Side-chain swaps in a nanobody against a bacterial UPF0033 domain-containing protein

Target, the UPF0033 domain-containing protein: MEAAVRIDTRGALCPMPILELAKAMRALAPGTLVELVSTDRGLEADLPAWCEATGNPLVRMERRERLYVGWVRKAG

Starting nanobody, numbered sequentially along its chain: QLQLVESGGGLVQAGGSMRLSCAASRNISDFLVGWHRQAPGKQRELVAKIFGGGATAADSVKGRFTISRDNTKNTVYLQMNSLKVEDTAVYYCAAADVLIGEFYWGQGTQVTVSS

Co-folded model of the target and the binder:
């Protein structure tokens, strides 16, 4: 899945991946697809919750061993 | 601005229980709220967090510590059971405004577990 913006937060601990996503989203145009990369296993619960709270759709989420990747679309 | 004030810390014997409180100066029901701790000579670490309908605890305290919140009082709690000497640390409440990406810390409260 190809994203227009990639946010790499590997090594950062909760809540930093979500905060970096939130900050980046404020500057993005509606429809932008964002890839968030993290090594924090809390993201598995935090990202869906964040998407629901903010109305930015969670398009896809993958988990590989210690890597968590989520794709989120900036809502209008 | 958001102010966070921790309370409830002190001295407790190993095996005992203690409840910490974090009072917020305004509504934080939509915030990601966590309890962190820093023992002498160690890095600050997250011990529990609550966000949306979900609450989790770090592996090191899983089954012993429980985070909860009372949104009518703008207060978040950390219930600590079966305390161990290694739980001795300064405990900090932290709250993140996930809409704007801002993070706020309390002043900390000391928890000392004696054997």
């Amino acid at each position: 899945m190809e994203a227009a913006v990639r946010i790499d937060t590997r090594g950062a601990l909760c809540p930093m991946p979500i905060l970096e996503l939130a900050k980046a989203m404020r500057a993005l145009a509606p429809g932008t697809l964002v890839e968030l990369v993290s090594t924090d296993r809390g993201l598995e619960a935090d990202l869906p919750a964040w998407c629901e709270a903010t109305g930015n759709p969670l398009v896809r989420m993958e988990r590989r061993e210690r890597l968590y990747v989520g794709w989120v679309r900036k809502a209008g | 601005q958001l102010q966070l004030v921790e309370s409830g810390g002190g001295l407790v014997q190993a095996g005992g229980s203690m409840r910490l409180s974090c009072a917020a100066s305004r509504n934080i029901s939509d915030f990601l709220v966590g309890w962190h701790r820093q023992a002498p000579g160690k890095q600050r670490e997250l011990v529990a967090k609550i966000f949306g309908g979900g609450a989790t605890a770090a592996d090191s305290v899983k089954g012993r510590f429980t985070i909860s919140r009372d949104n009518t009082k703008n207060t978040v709690y950390l219930q600590m059971n079966s305390l161990k000497v290694e739980d001795t640390a300064v405990y900090y409440c932290a709250a993140a405004d996930v809409l704007i990406g801002e993070f706020y810390w309390g002043q900390g409260t000391q928890v000392t577990v004696s054997s």

Structures and changes in binding alike are computer predictions, with nothing measured at the bench.

What happens when the first candidate swaps the binder's Phe51 to Leu, removing a CDR2 ring that rests against the target's Asp46, Ala49 and Trp50? Predicted affinity decreases, so the starting design remains the incumbent, the best design so far. The candidate cannot be placed reliably on the target, but the smaller leucine may cover this helical patch less well.

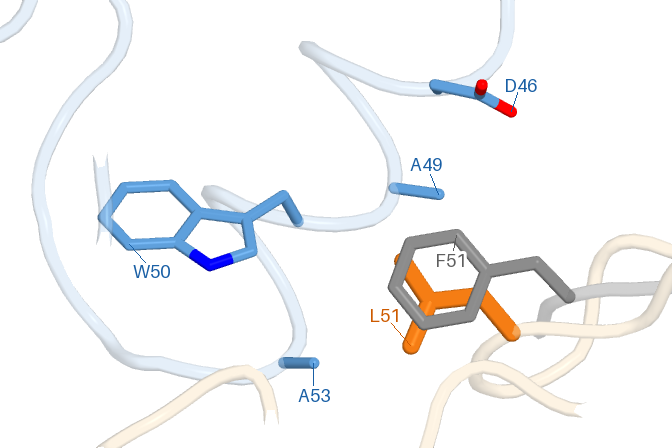
Phe51 to Leu, with the old side chain in gray, the new one in orange and target residues Asp46, Ala49, Trp50 and Ala53 in blue. Only one of the repeated predictions is pictured each time, with dashes for its possible hydrogen bonds; the text follows the consensus of the predictions, so the two can differ.

In CDR1, Leu32 lies against the target's loop residues Cys14 and Pro15. How does Leu32 to Asn fare? It ranks far lower and is dropped. No dependable binding arrangement emerges. Asparagine is close to leucine in size, but its polar amide is probably a poor partner for these nonpolar side chains.

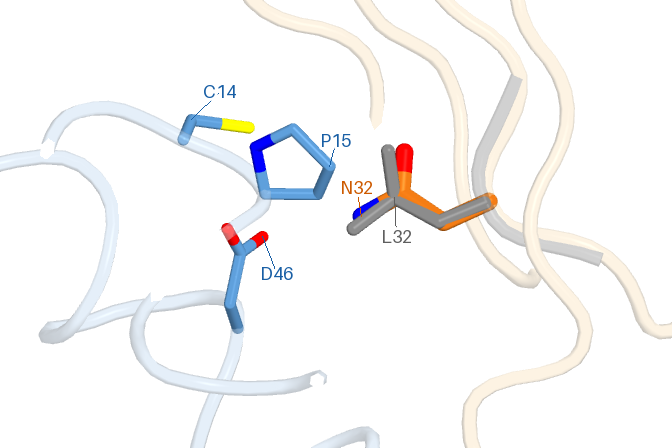
Leu32 to Asn, with the variant laid onto the earlier design's pose beside target residues Cys14, Pro15 and Asp46.

What about Leu32 to Tyr, at the same contact with the target's Cys14 and Pro15? This swap is expected to enhance affinity, and the candidate becomes the incumbent. Tyrosine keeps both contacts, although the binder's Ala96 loses touch with target Pro15. A broad ring may offer the cysteine and proline a better surface to lie against.

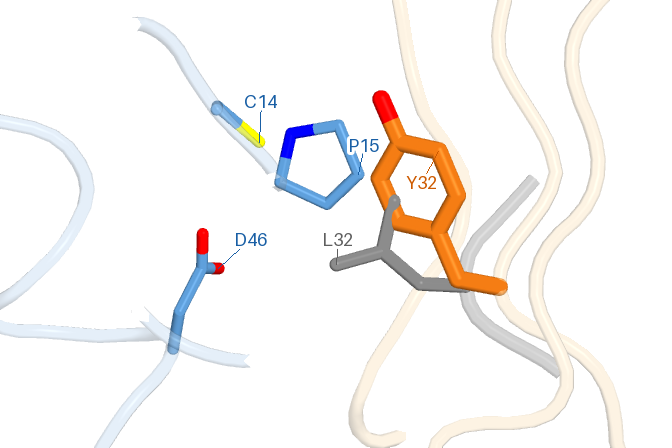
Leu32 to Tyr beside the target's Cys14, Pro15 and Asp46.

Ala96 in CDR3 now leans only on the target's Leu19. What does Ala96 to Ile do? The predicted effect is negative, and alanine stays. Isoleucine reaches both Pro15 and Leu19 of the target, binder Val98 gains target Thr54, and binder Glu102 forms a salt bridge with target Arg26. However, the binder's Phe51 and Val98 lose the target's Asp46 and Ile18, respectively, suggesting that the added bulk shifts the fit elsewhere.

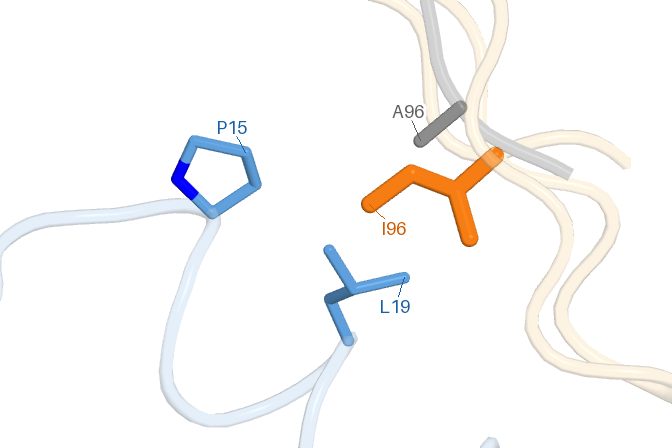
Ala96 to Ile next to the target's Pro15 and Leu19.

Further along CDR3, Phe103 covers the target's Pro15 and Leu19. Where does Phe103 to Leu rank? It ranks higher, so Leu103 joins Tyr32 in the incumbent. Leucine retains only the Leu19 contact, and binder Val98 parts from target Ile18. These losses do not explain the gain, though a smaller aliphatic side chain may settle more comfortably against the helix.

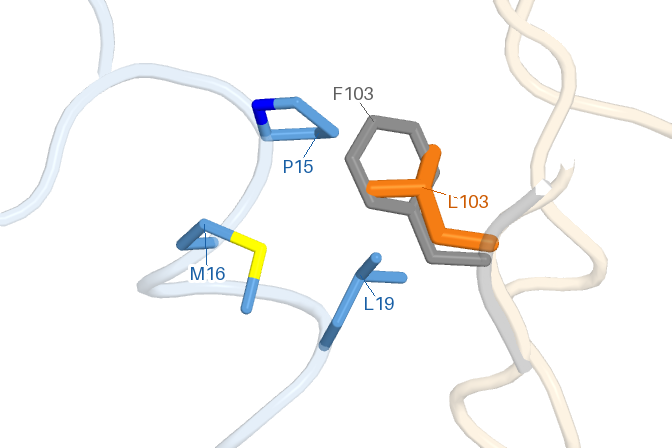
Phe103 to Leu near target residues Pro15, Met16 and Leu19.

Gly101 in CDR3 only grazes the target's Leu19, Ala22 and Lys23. What follows from Gly101 to Leu? Predicted affinity decreases sharply, and glycine is retained. The candidate's position on the target is too uncertain to show contacts. There may be no room for a side chain, or the loop may need a backbone shape that glycine adopts most easily.

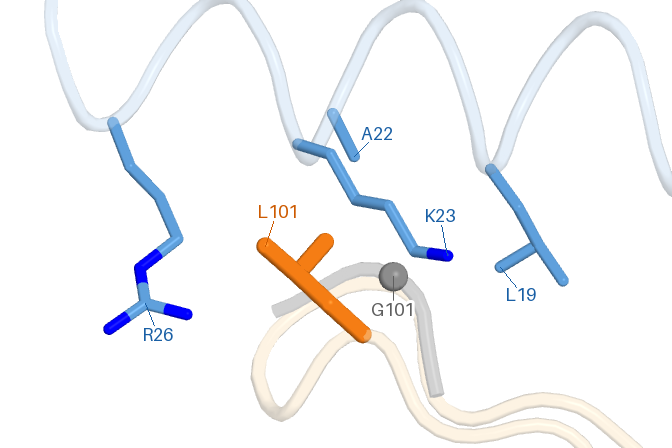
Gly101 to Leu with the target's Leu19, Ala22, Lys23 and Arg26.

How does Tyr32 to Met compare, putting a flexible chain where the CDR1 ring meets the target's Cys14 and Pro15? Predicted affinity is essentially unchanged, and the incumbent keeps tyrosine. Methionine touches target Pro15, Ile18 and Asp46. The binder's Ala96 and Leu103 regain Pro15 and its Val98 regains Ile18, while its Phe51 loses Asp46. A different pattern of packing apparently serves about as well.

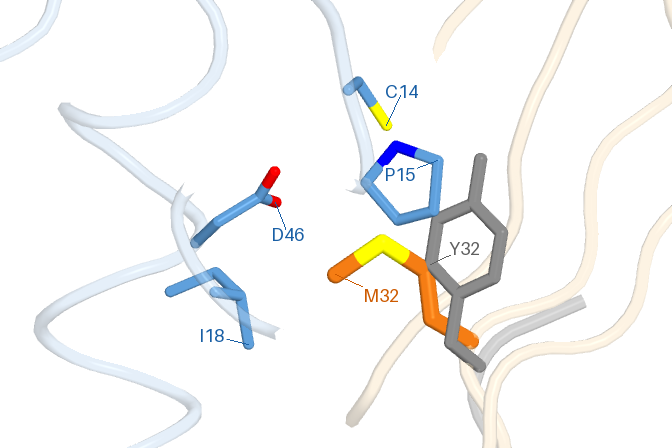
Tyr32 to Met among target residues Cys14, Pro15, Ile18 and Asp46.

What is the effect of Leu103 to Gly, which removes a CDR3 side chain lying against the target's Leu19? The candidate is far inferior by the score and is set aside. Glycine hardly reaches Leu19. Elsewhere, binder His36 gains a hydrogen bond to the backbone of target Cys14, binder Lys49 shifts its packing from Cys14 to target Asp46, binder Ala96 meets target Pro15, and binder Phe51 loses Asp46. These adjustments seem unable to replace the missing hydrophobic contact.

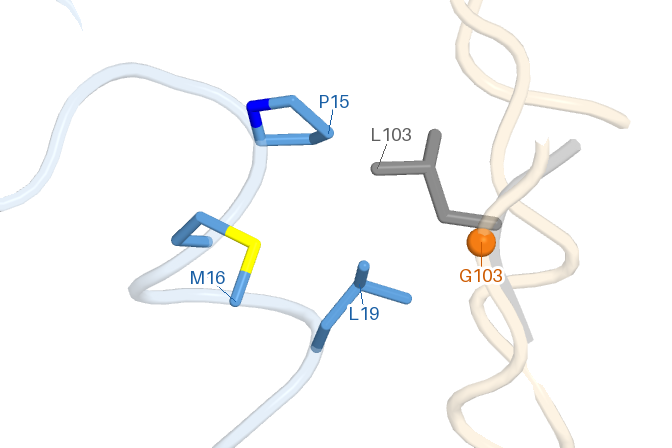
Leu103 to Gly beside the target's Pro15, Met16 and Leu19.

Tyr32 to Phe takes just the hydroxyl off the binder ring that touches the target's Cys14 and Pro15. How does this candidate rank? It ranks lower, leaving tyrosine in place. Phenylalanine keeps both contacts and adds target Asp46, which binder Phe51 loses. Methionine causes that same loss without penalty and also lacks a hydroxyl, so the contacts give no clear explanation.

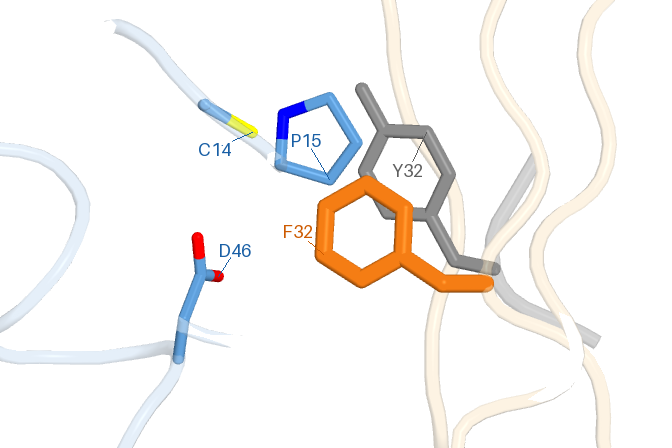
Tyr32 to Phe with target residues Cys14, Pro15 and Asp46.

What does Leu103 to Tyr bring to the CDR3 position facing the target's Leu19? The predicted effect is strongly negative, and leucine stays. Tyrosine contacts target Pro15 as well as Leu19, but binder Lys49 comes away from target Cys14. The ring may be too bulky to fit without unsettling other parts of the interface.

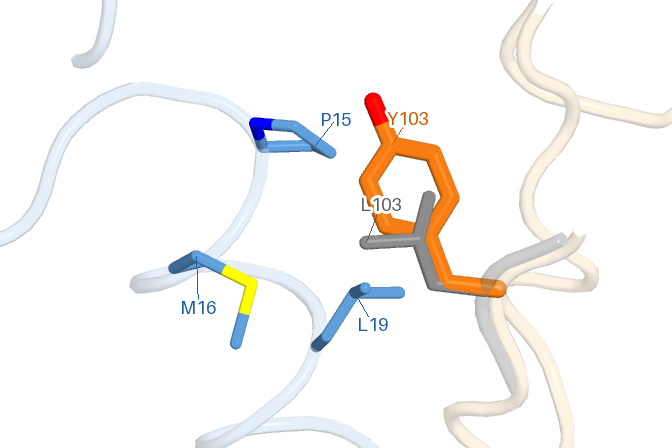
Leu103 to Tyr near the target's Pro15, Met16 and Leu19.

Asp97 in CDR3 makes only glancing contact with the target's Leu19. What comes of Asp97 to Tyr? The swap is expected to reduce affinity greatly and is not adopted. Tyrosine finds no consistent partner on the target, so direct contacts do not account for the drop. Aspartate may instead help the loop hold its shape.

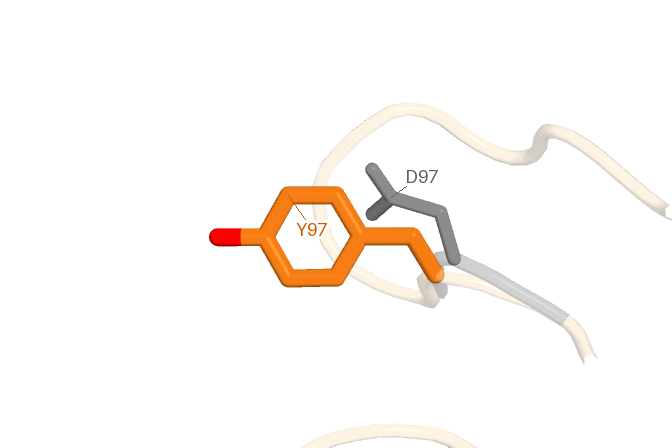
Asp97 to Tyr, with no target residue close enough to be drawn.

How does Phe51 to Trp fare, enlarging the CDR2 ring that sits on the target's Asp46, Ala49 and Trp50? It is inferior by the score, and the incumbent stands. Tryptophan keeps those partners, and binder Val98 gains target Ile18 and Leu19, but the binder's Leu99 and Ile100 lose the target's Thr54 and Arg26, respectively. The larger ring plausibly changes how CDR3 meets the target.

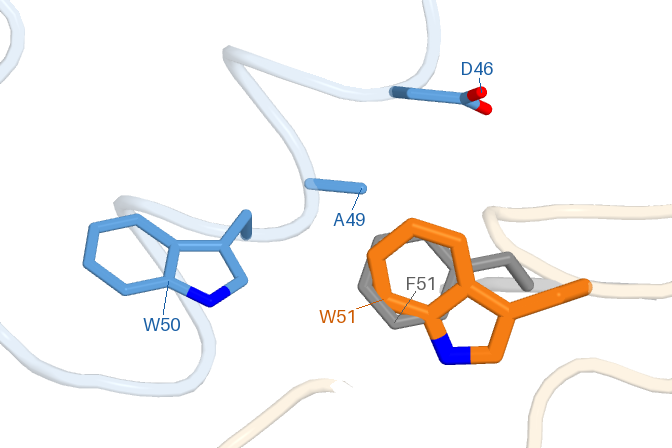
Phe51 to Trp against target residues Asp46, Ala49 and Trp50.

Leu99 in CDR3 rests on the target's Thr54. What happens with Leu99 to Val? Predicted affinity increases, and Val99 is carried forward with Tyr32 and Leu103. Valine merely brushes target Ala22, Arg26 and Thr54, so tighter packing is not an evident cause. Its shorter, beta-branched side chain might ease crowding or suit the loop's conformation.

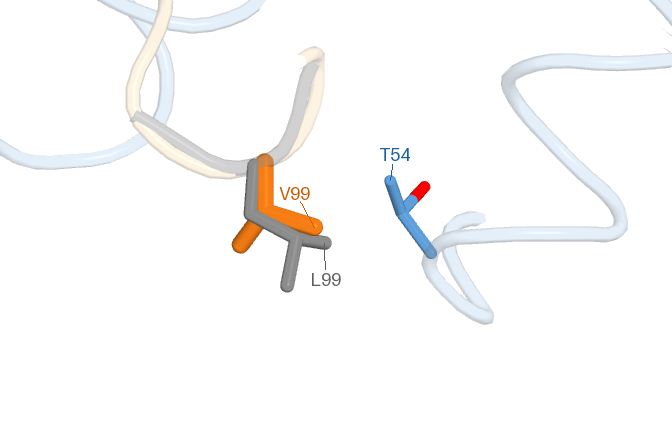
Leu99 to Val beside the target's Thr54.

Lys49 in CDR2 lies along the target's Cys14 and forms a salt bridge with its Asp46. Where does Lys49 to Val rank? It ranks far lower, so lysine is kept. Valine has no charge to pair with the aspartate and scarcely reaches the cysteine. Lysine's length and positive charge probably both matter, although this swap cannot separate them.

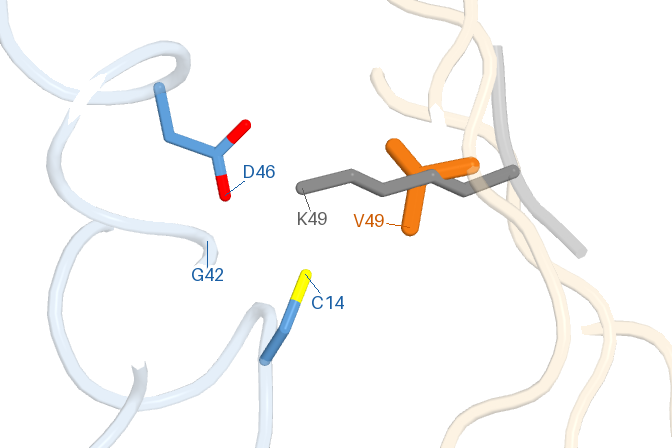
Lys49 to Val with target residues Cys14, Gly42 and Asp46.

With Val99 in place, what does Leu103 to Phe do, restoring the binder's original residue opposite the target's Leu19? Predicted affinity decreases steeply, and Leu103 remains. The ring again touches target Pro15 and Leu19, while the binder's framework residue Leu46 loses target Cys14. As with tyrosine, an aromatic ring here seems to gain the proline at the expense of packing around the cysteine.

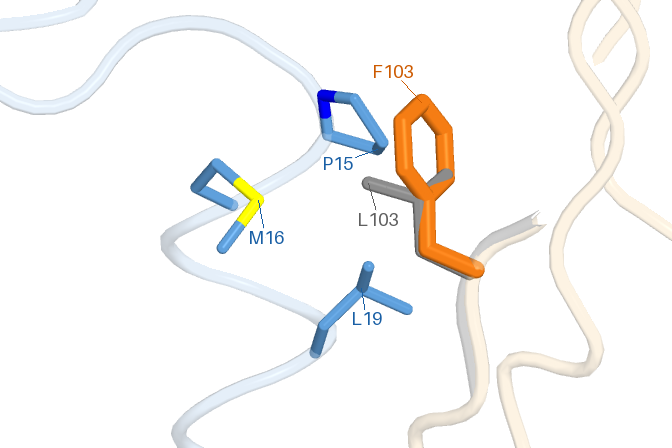
Leu103 to Phe next to the target's Pro15, Met16 and Leu19.

What does Phe51 to Leu do in the present incumbent, where the ring still contacts the target's Asp46, Ala49 and Trp50? The predicted effect is about neutral, and phenylalanine stays. Leucine holds on to Asp46 and Ala49 but not Trp50. Since the same swap ranks lower in the starting design, the swaps adopted in between may make the interface less dependent on this ring.

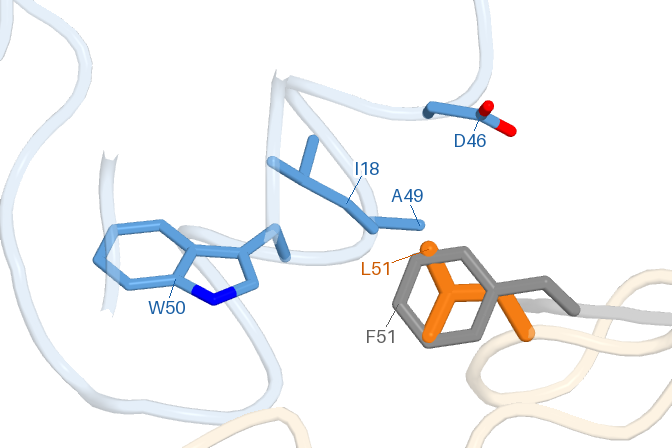
Phe51 to Leu among target residues Ile18, Asp46, Ala49 and Trp50.

The best design overall combines Leu32 to Tyr, Leu99 to Val and Phe103 to Leu. It ranks far higher than the starting nanobody, and its interface is predicted with moderate confidence.

Final sequence: QLQLVESGGGLVQAGGSMRLSCAASRNISDFYVGWHRQAPGKQRELVAKIFGGGATAADSVKGRFTISRDNTKNTVYLQMNSLKVEDTAVYYCAAADVVIGELYWGQGTQVTVSS

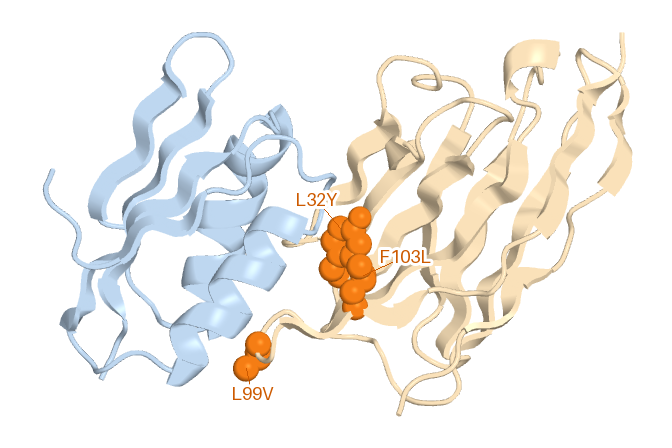
The whole final complex, with the target in pale blue, the binder in pale orange and the side chains that differ from the start as orange spheres.

Against this target, the predictions favor a binder that covers the Cys14 and Pro15 loop with largely nonpolar surface. At binder position 32, tyrosine or methionine serves best, phenylalanine less well and asparagine poorly. The binder's Leu46 and Lys49 also meet Cys14, and position 49 appears to need a long, positive side chain that pairs with target Asp46. Binder Phe51 covers the target's Asp46, Ala49 and Trp50. Leucine matches it in the final design but not the starting one, and tryptophan ranks lower. A salt bridge from binder Asp59 to target Arg41, and the packing and backbone hydrogen bond of binder Val98 with target Trp50, appear in both the starting and final models, though no swap tests them.

Opposite the target's Leu19, the predictions favor closely matched sizes in CDR3: alanine over isoleucine at 96, and leucine over glycine or an aromatic ring at 103. They also prefer valine to leucine at 99. They argue against placing bulky residues at the binder's Asp97 or Gly101, little as these touch the target, and against judging a swap by its added contacts, which often come with losses elsewhere.